# Substitutions in a nanobody against an Amycolatopsis carrier domain-containing protein

The target was a carrier domain-containing protein from Amycolatopsis.

Target sequence: MADPGTYVDEIRRIISFALELPPERLADTTPFDDLGMTSRQRIQLLARVEVNYGVSVDLDELDRLVDIRGVAEVISEAVAAQRAGG

Starting nanobody, numbered sequentially along the chain: DVQLVESGGGLVQPGGSLRLSCAYSGSTSSIAIVDWYRQAPGKERELVAGILRGRSGYADSTNYADSVKGRFTISRDSAKNTVYLQMNSLKPEDTAVYYCNALTLYSGVVDDYWGQGTQVTVSS

In silico complex, binder last:
């Protein structure tokens, strides 16, 4: 099982690039709403993350995708499920 | 693909109420956001209300344009594959064609789908 901390760092870099903020300014638990992200931007971010990891996230998990930690946890679970033979 | 069909529009007096329905079909598991937009003659299409899909047993996240807060309520009935817009205390300024929009996500691909619209007219 991959360390969720590994996903956190990479997701932070994706967000840092998209928002043009240094990754040092993005805490794992800063709500995306506090960063000024709209719901549409959040879905577009999730799409980039899905492509990057080669997974599809269950959209019933969207309420967990409110900060970097939440995204990392859901992605870690999706990768694990895919490796188990789906 | 997702198909959207709006209904429930009509003519109503100021202060009246209408409930719009947006029935969706097709690849409905890929729908992340359903929004209501409106467009009055000579104006740009504007967001009225949106609903972000919540997980089963949990409340959906909603948002509203300032001009409709307290008067309009968006809701979802997933068993009926329908999103509603309850419009109360209607004003002539609410006269517009109302459009349903679905934002979908599937395997890294984001798409928009639009209904054909339903006319709401608020007049004496």
């Amino acid at each position: 099982m991959a360390d969720p901390g590994t996903y956190v760092d990479e997701i932070r870099r994706i967000i840092s690039f998209a928002l043009e903020l240094p990754p040092e300014r993005l805490a794992d638990t800063t709500p995306f709403d506090d960063l000024g992200m709209t719901s549409r931007q959040r879905i577009q971010l999730l799409a980039r993350v899905e492509v990057n990891y080669g997974v599809s996230v269950d959209l019933d998990e969207l309420d967990r995708l409110v900060d970097i930690r939440g995204v990392a946890e859901v992605i870690s679970e999706a990768v694990a499920a895919q490796r188990a033979g789906g | 693909d997702v198909q959207l069909v709006e209904s429930g529009g009509g003519l109503v007096q100021p202060g009246g109420s209408l409930r719009l329905s947006c029935a969706y079909s097709g690849s409905t598991s890929s729908i992340a956001i359903v929004d209501w937009y409106r467009q009055a003659p000579g104006k740009e299409r504007e967001l009225v209300a949106g609903i972000l899909r919540g997980r089963s047993g949990y409340a959906d996240s909603t948002n509203y344009a300032d001009s409709v807060k307290g008067r309009f309520t968006i809701s979802r009935d997933s068993a009926k594959n329908t999103v509603y817009l309850q419009m109360n205390s209607l004003k002539p300024e609410d006269t517009a064609v109302y459009y349903c929009n679905a934002l979908t996500l599937y395997s890294g691909v984001v798409d928009d789908y639009w209904g054909q619209g339903t006319q709401v007219t608020v007049s004496s």

All structures and changes in binding described here were computed, and none was measured.

## CDR3 and its neighbours on the target

With D112K in CDR3, the binder was predicted to engage the target less well than the starting design, which served as the first baseline. Binder D112 had formed a salt bridge with R40, a residue in one of the target's helices. Lysine put a positive charge beside that arginine, turning an attraction into a likely repulsion. A charge reversal does both things at once, so this variant alone could not show which mattered more. The baseline kept D112.

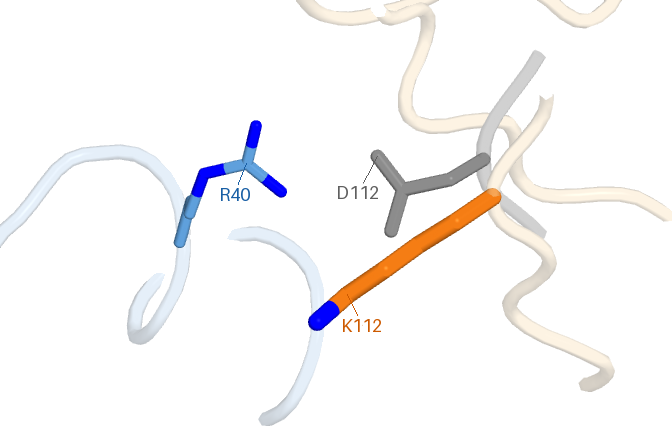
The binder's D112K substitution beside target R40, with the old side chain in gray, the new one in orange and the target residue in blue. The close-ups each come from a single predicted structure, whose polar contacts are dashed; a bond that most other predictions lack is treated as absent in the text.

The variant carrying Y106P, also in CDR3, bound more weakly than the baseline in the prediction. The tyrosine had only grazed target E50, and the proline made no lasting contact with the target. Elsewhere, binder L52 came to rest against target I43. So little direct contact was lost that the cause may have lain in the loop itself, since proline restricts backbone rotation and lacks an amide hydrogen. The substitution was dropped.

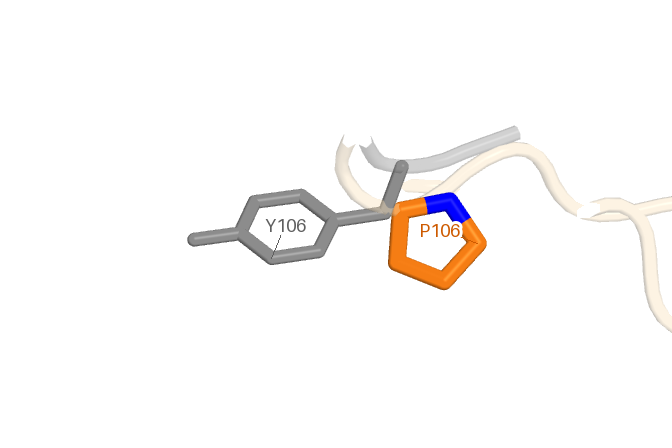
The binder's Y106P substitution, with no target residue near enough to be drawn.

## The helical surface around target R40 and I43

When L52I was made in CDR2, predicted binding stayed about where it was. Binder L52 had lain at the fringe of target S39, I43 and L62, whereas isoleucine settled more firmly against S39. The two side chains are nonpolar isomers that differ in where they branch, and this lightly engaged position appeared to accept either shape. The baseline retained leucine.

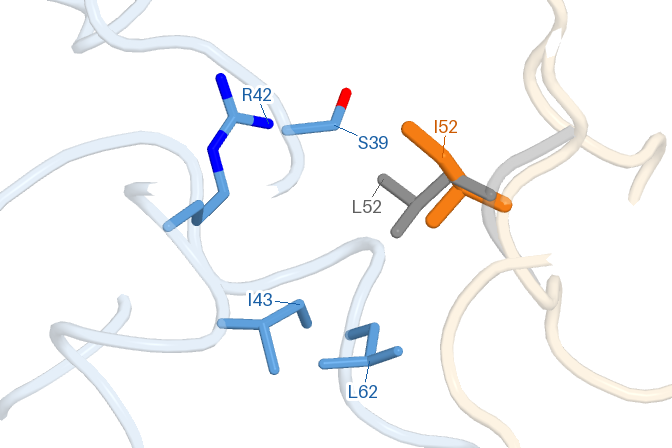
The binder's L52I substitution with target S39, R42, I43 and L62.

Compared with the baseline, A32I in CDR1 was predicted to reduce affinity greatly. The methyl group of binder A32 had rested against target I43. With isoleucine there, the binder could not be placed reliably on the target, so there were no new contacts to interpret. One plausible inference was that the space beside I43 was too tight for a side chain that large. Alanine stayed.

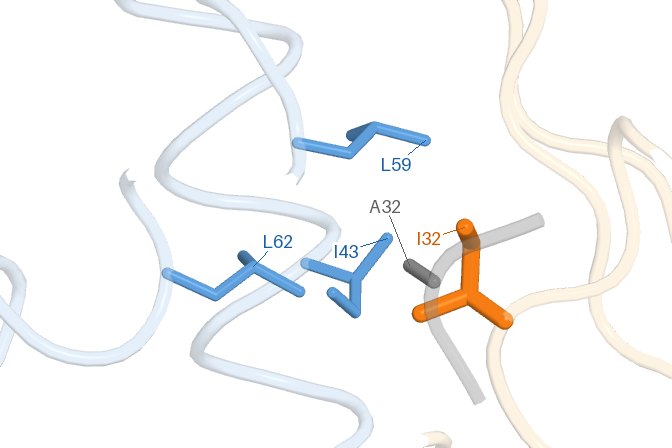
The binder's A32I substitution with target I43, L59 and L62.

On taking D112L, the binder was expected to engage the target less well. Leucine is similar in shape to aspartate but has no charge, and the salt bridge to target R40 gave way to a glancing contact. Binder L105 also lost its packing against target L59. Because a neutral replacement fared poorly as well as a positive one, repulsion alone seemed insufficient to explain position 112. The carboxylate itself probably contributed, and it was kept.

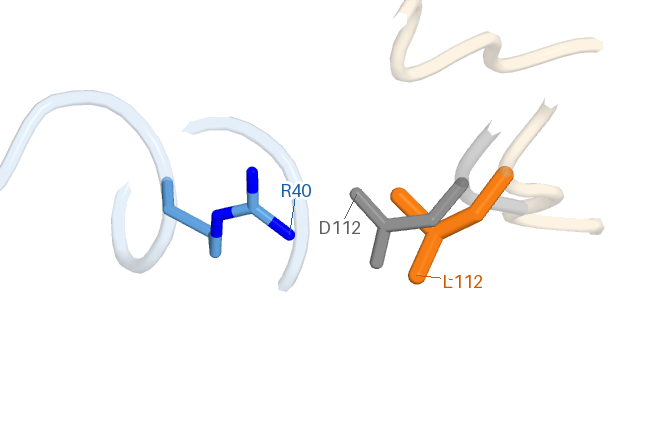
The binder's D112L substitution beside target R40.

The L103Q variant, altered in CDR3, was computed to bind more weakly than the baseline. Binder L103 had packed against target R40 and I43, and glutamine did the same, so the identity of the partners did not explain the loss. Their chemistry offered a possible reason. Isoleucine and the methylene stem of arginine present a nonpolar surface, where an amide may give up hydrogen bonds to water without finding replacements. The baseline was unchanged.

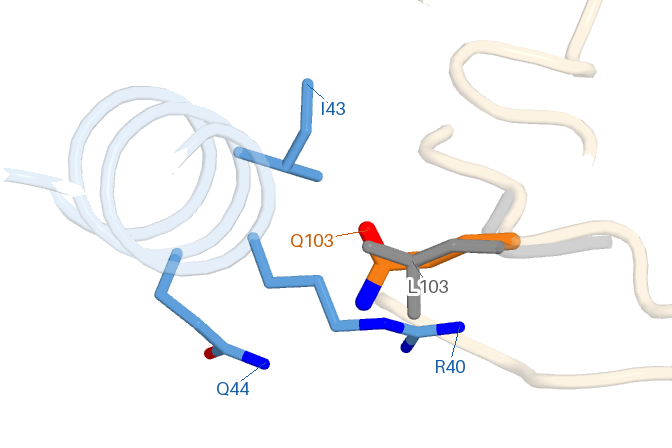
The binder's L103Q substitution with target R40, I43 and Q44.

Making A32V left modelled binding roughly level with the baseline. Valine kept the alanine's contact with target I43 and reached target L59 and L62 as well, while binder L105 lost its contact with L59. The gain and the loss may have offset each other. Position 32 thus seemed to have room for valine, only one carbon smaller than isoleucine, but the wider packing brought no net benefit and was not carried forward.

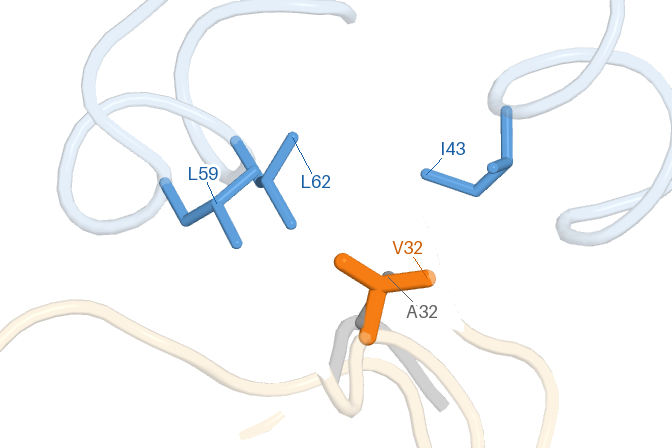
The binder's A32V substitution with target I43, L59 and L62.

Relative to the baseline, L105P in CDR3 was predicted to lower affinity sharply. Binder L105 had lain across a broad patch formed by target I43, L46, A47, E50 and L59, and the proline variant yielded no trustworthy arrangement of the complex. Proline's ring closes back onto its own backbone, so it may have both withdrawn the side chain from this patch and distorted the surrounding loop. The variant was discarded.

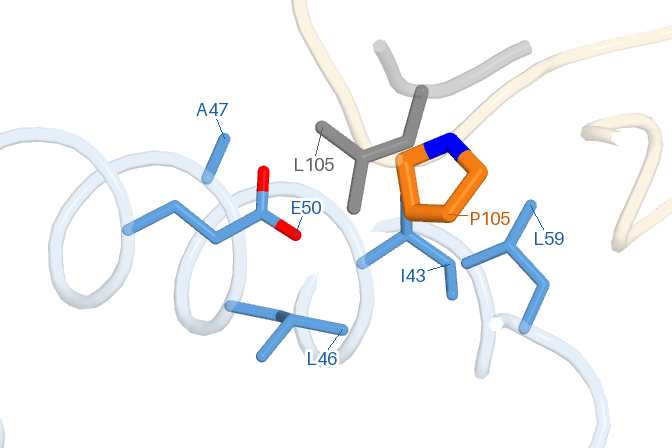
The binder's L105P substitution, laid onto the baseline's pose, with target I43, L46, A47, E50 and L59.

With N101Y in CDR3, the binder's predicted engagement was impaired. Binder N101 had made a hydrogen bond to target R40, and tyrosine also made one, but binder I33 no longer packed against that arginine. R40 was surrounded in the baseline by binder I33, D35, N101, L103 and D112, and an aromatic ring may have crowded this group. Preserving a residue's own hydrogen bond did not ensure that its neighbours kept their contacts. N101 remained.

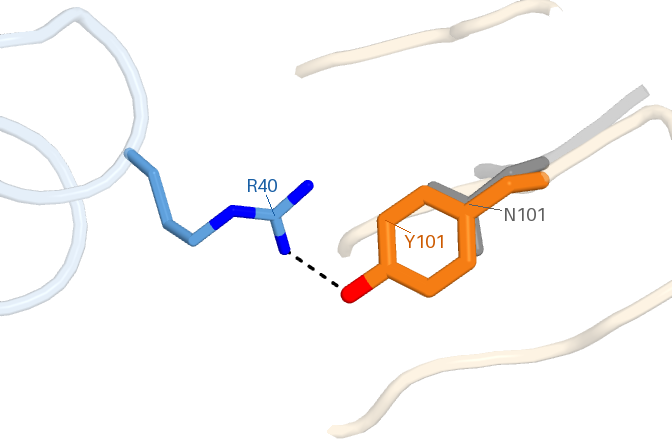
The binder's N101Y substitution beside target R40.

The A32G variant was predicted to bind about as strongly as the baseline. Lacking a side chain, glycine only brushed target I43, L59 and L62, and binder L105 lost its packing against I43. Taken together, the variants at position 32 suggested an upper limit on size more than a need for any particular contact: glycine, alanine and valine were comparable, while isoleucine was not tolerated. The baseline continued with alanine.

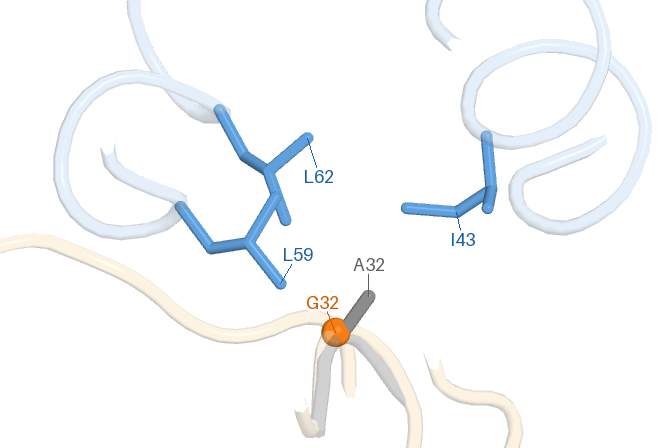
The binder's A32G substitution with target I43, L59 and L62.

## The surface around target E50, L59 and D60

When L105Y was introduced, computed binding went down. Tyrosine kept the leucine's packing against target I43, L46, A47, E50 and L59 and added a hydrogen bond to E50, while binder L52 gained contact with target S39. These contacts did not account for the decline. The bulky ring may have fitted the patch awkwardly, at a cost that the hydrogen bond could not repay. The starting design remained the baseline.

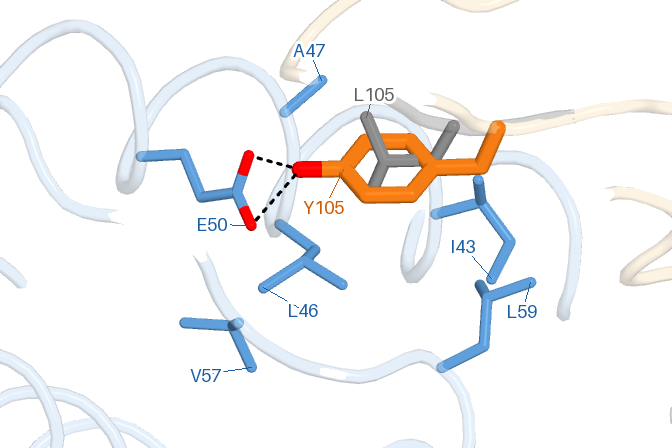
The binder's L105Y substitution with target I43, L46, A47, E50, V57 and L59.

Set against the same baseline, L105E was predicted to enhance affinity. Glutamate still packed against target I43, L46 and A47, but no longer against E50 or L59, and its negative charge lay close to that of E50.

The contacts gave no clear reason for the gain, since neighbouring like charges are normally unfavourable. Possibly the methylene groups of glutamate supplied enough nonpolar packing while its flexible tip stayed in water. That would fit the poorer results with a bulky tyrosine and a constrained proline, although it would not establish why glutamate surpassed leucine. L105E was carried forward as the new baseline.

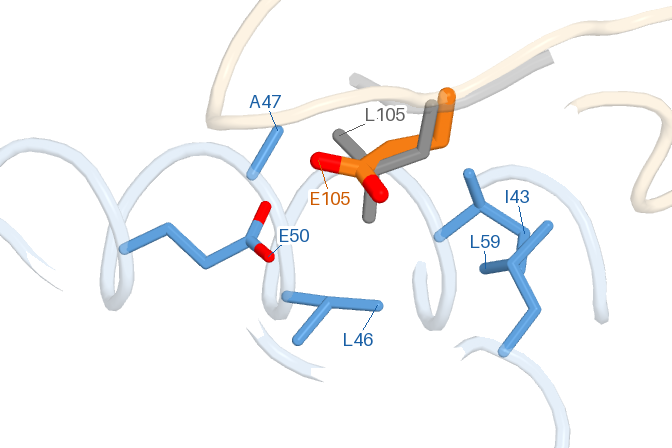
The binder's L105E substitution with target I43, L46, A47, E50 and L59.

Once this binder also took on R53L in CDR2, its modelled engagement was enhanced. In the baseline, binder R53 had lain against target L59 and L62 and formed a salt bridge with D60. Leucine held no consistent contact with the target. Nearby, binder R55 gained packing against target L59 and lost its salt bridge to D63.

The loss of salt bridges did not readily explain an improvement. Exposed ion pairs often contribute little, however, because forming them costs hydration and side-chain freedom. Removing R53 may also have let R55 and the rest of the loop settle more comfortably. The baseline now carried both L105E and R53L.

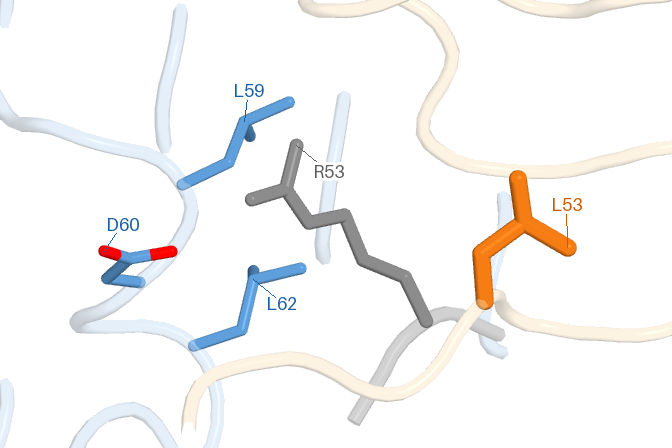
The binder's R53L substitution with target L59, D60 and L62.

The E105W variant was computed to bind far more weakly than this baseline. Where glutamate had packed against target I43, L46 and A47, tryptophan spread over I43, L46, E50, V57, L59 and L65, and it replaced the like-charge pairing with a hydrogen bond to E50. Binder R55 exchanged its packing against target D60 for a salt bridge, and binder V110 gained contact with target Q44.

On contacts alone, this would have looked like a gain. Both aromatic residues tried at position 105 had now fared poorly despite bonding to E50, which suggested that a large, rigid ring strained the fit of CDR3. E105 was retained.

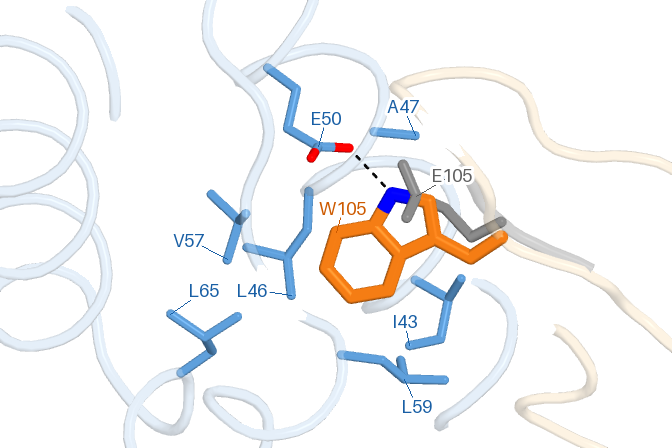
The binder's E105W substitution with target I43, L46, A47, E50, V57, L59 and L65.

Making R55G in CDR2 sent predicted binding down. Binder R55 had stretched along target L59 and D60, whereas glycine kept only a faint contact with D60. The arginine had no salt bridge in this baseline, so the loss probably reflected its packing, its general attraction to an acidic surface, or the extra flexibility of glycine. The neighbouring arginines of CDR2 thus responded differently, though each was tested with a different replacement. R55 stayed.

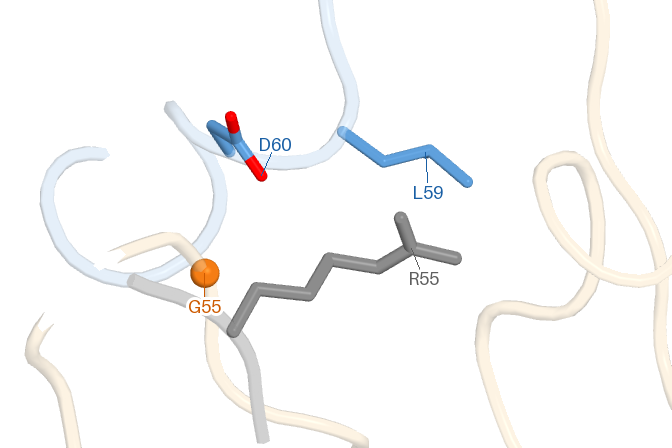
The binder's R55G substitution with target L59 and D60.

## CDR3 along the target helix from R40 to A47

Compared with the baseline, L103F was predicted to leave affinity about the same. Phenylalanine preserved the packing against target R40 and I43 and extended it to Q44, while binder R55 gained a salt bridge to target D60. Read alongside L103Q, the result suggested that nonpolar character mattered more than exact size at position 103. The added contacts brought no clear advantage, and leucine was kept.

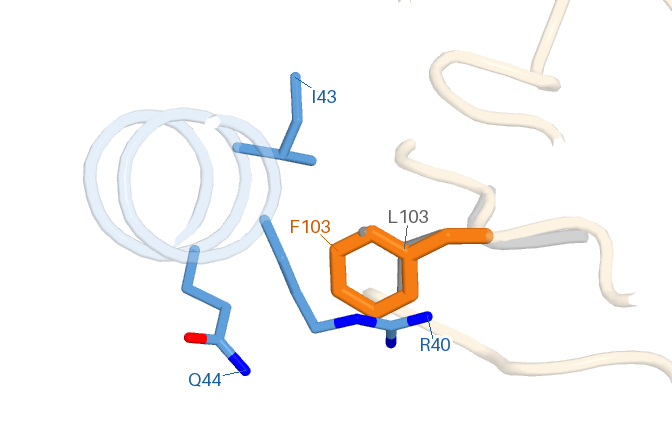
The binder's L103F substitution with target R40, I43 and Q44.

With N101D, the binder's engagement was expected to be largely preserved. The hydrogen bond to target R40 became a salt bridge, with almost no change in side-chain shape. R40 already paired with binder D35 and D112, so a further carboxylate may have added too little attraction to outweigh the cost of shedding water. Position 101 appeared to suit a compact polar residue, charged or neutral, better than tyrosine. The baseline kept asparagine.

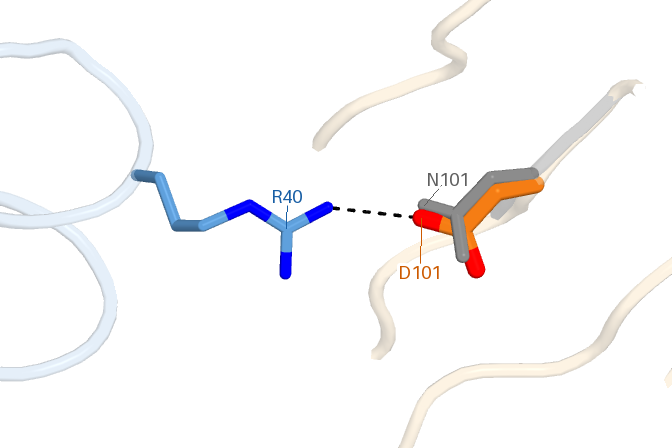
The binder's N101D substitution beside target R40.

The V110P variant was modelled as binding more weakly than the baseline. Binder V110 had only skimmed target I43, Q44 and A47. Proline packed against A47, and binder R55 gained a salt bridge to target D60, neither of which explained the decline. As at positions 105 and 106, proline may have constrained CDR3 to a less suitable shape. The substitution was not adopted.

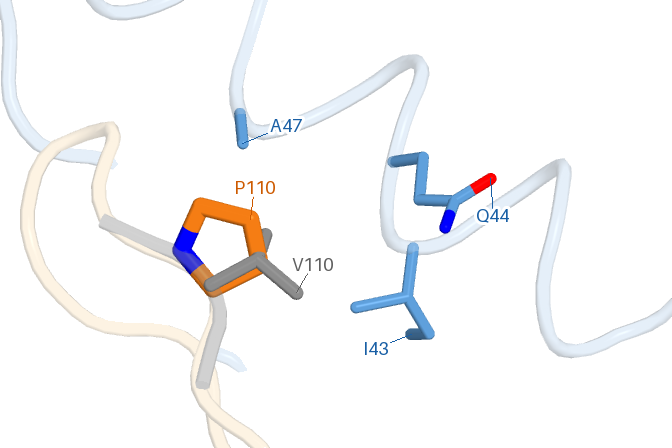
The binder's V110P substitution with target I43, Q44 and A47.

## The whole interface

The best design overall carried R53L and L105E. It was predicted to bind far better than the starting nanobody, with moderate confidence in the modelled interface.

Final sequence: DVQLVESGGGLVQPGGSLRLSCAYSGSTSSIAIVDWYRQAPGKERELVAGILLGRSGYADSTNYADSVKGRFTISRDSAKNTVYLQMNSLKPEDTAVYYCNALTEYSGVVDDYWGQGTQVTVSS

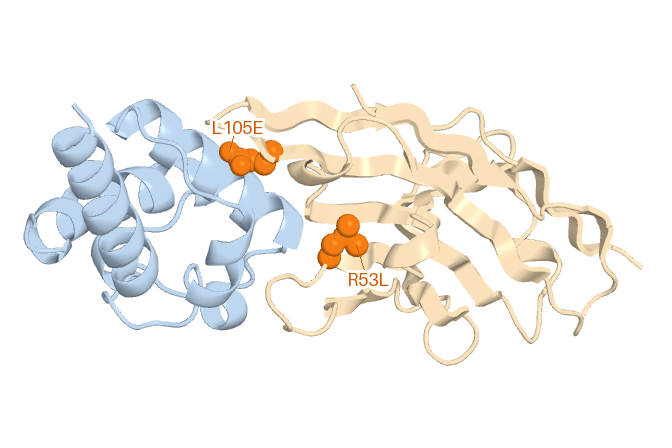
The whole final complex, with the target in pale blue, the binder in pale orange and the side chains from R53L and L105E as orange spheres.

The predictions favored a binder that surrounded target R40 with acidic and compact polar groups and covered the nonpolar surface around I43. Binder D35 and D112 supplied salt bridges to R40, and position 101 accepted asparagine or aspartate. I33 and a nonpolar residue at 103, either leucine or phenylalanine, packed against R40 and I43, while position 32 suited residues no larger than valine. Binder S107 and the backbone of G108 made hydrogen bonds to target S56 and E50 respectively, although these positions, like I33 and D35, were never varied.

At binder position 105, facing target I43, L46 and A47, glutamate was favored over leucine despite the nearby E50. In CDR2, leucine was favored over arginine at 53, and arginine over glycine at 55, beside target L59 and D60. The predictions disfavored removing the acid at 112, placing isoleucine at 32, glutamine at 103 or aromatic rings at 101 and 105, and introducing proline at 105, 106 or 110. On this target, side chains of suitable size and chemistry appeared to matter more than additional contacts.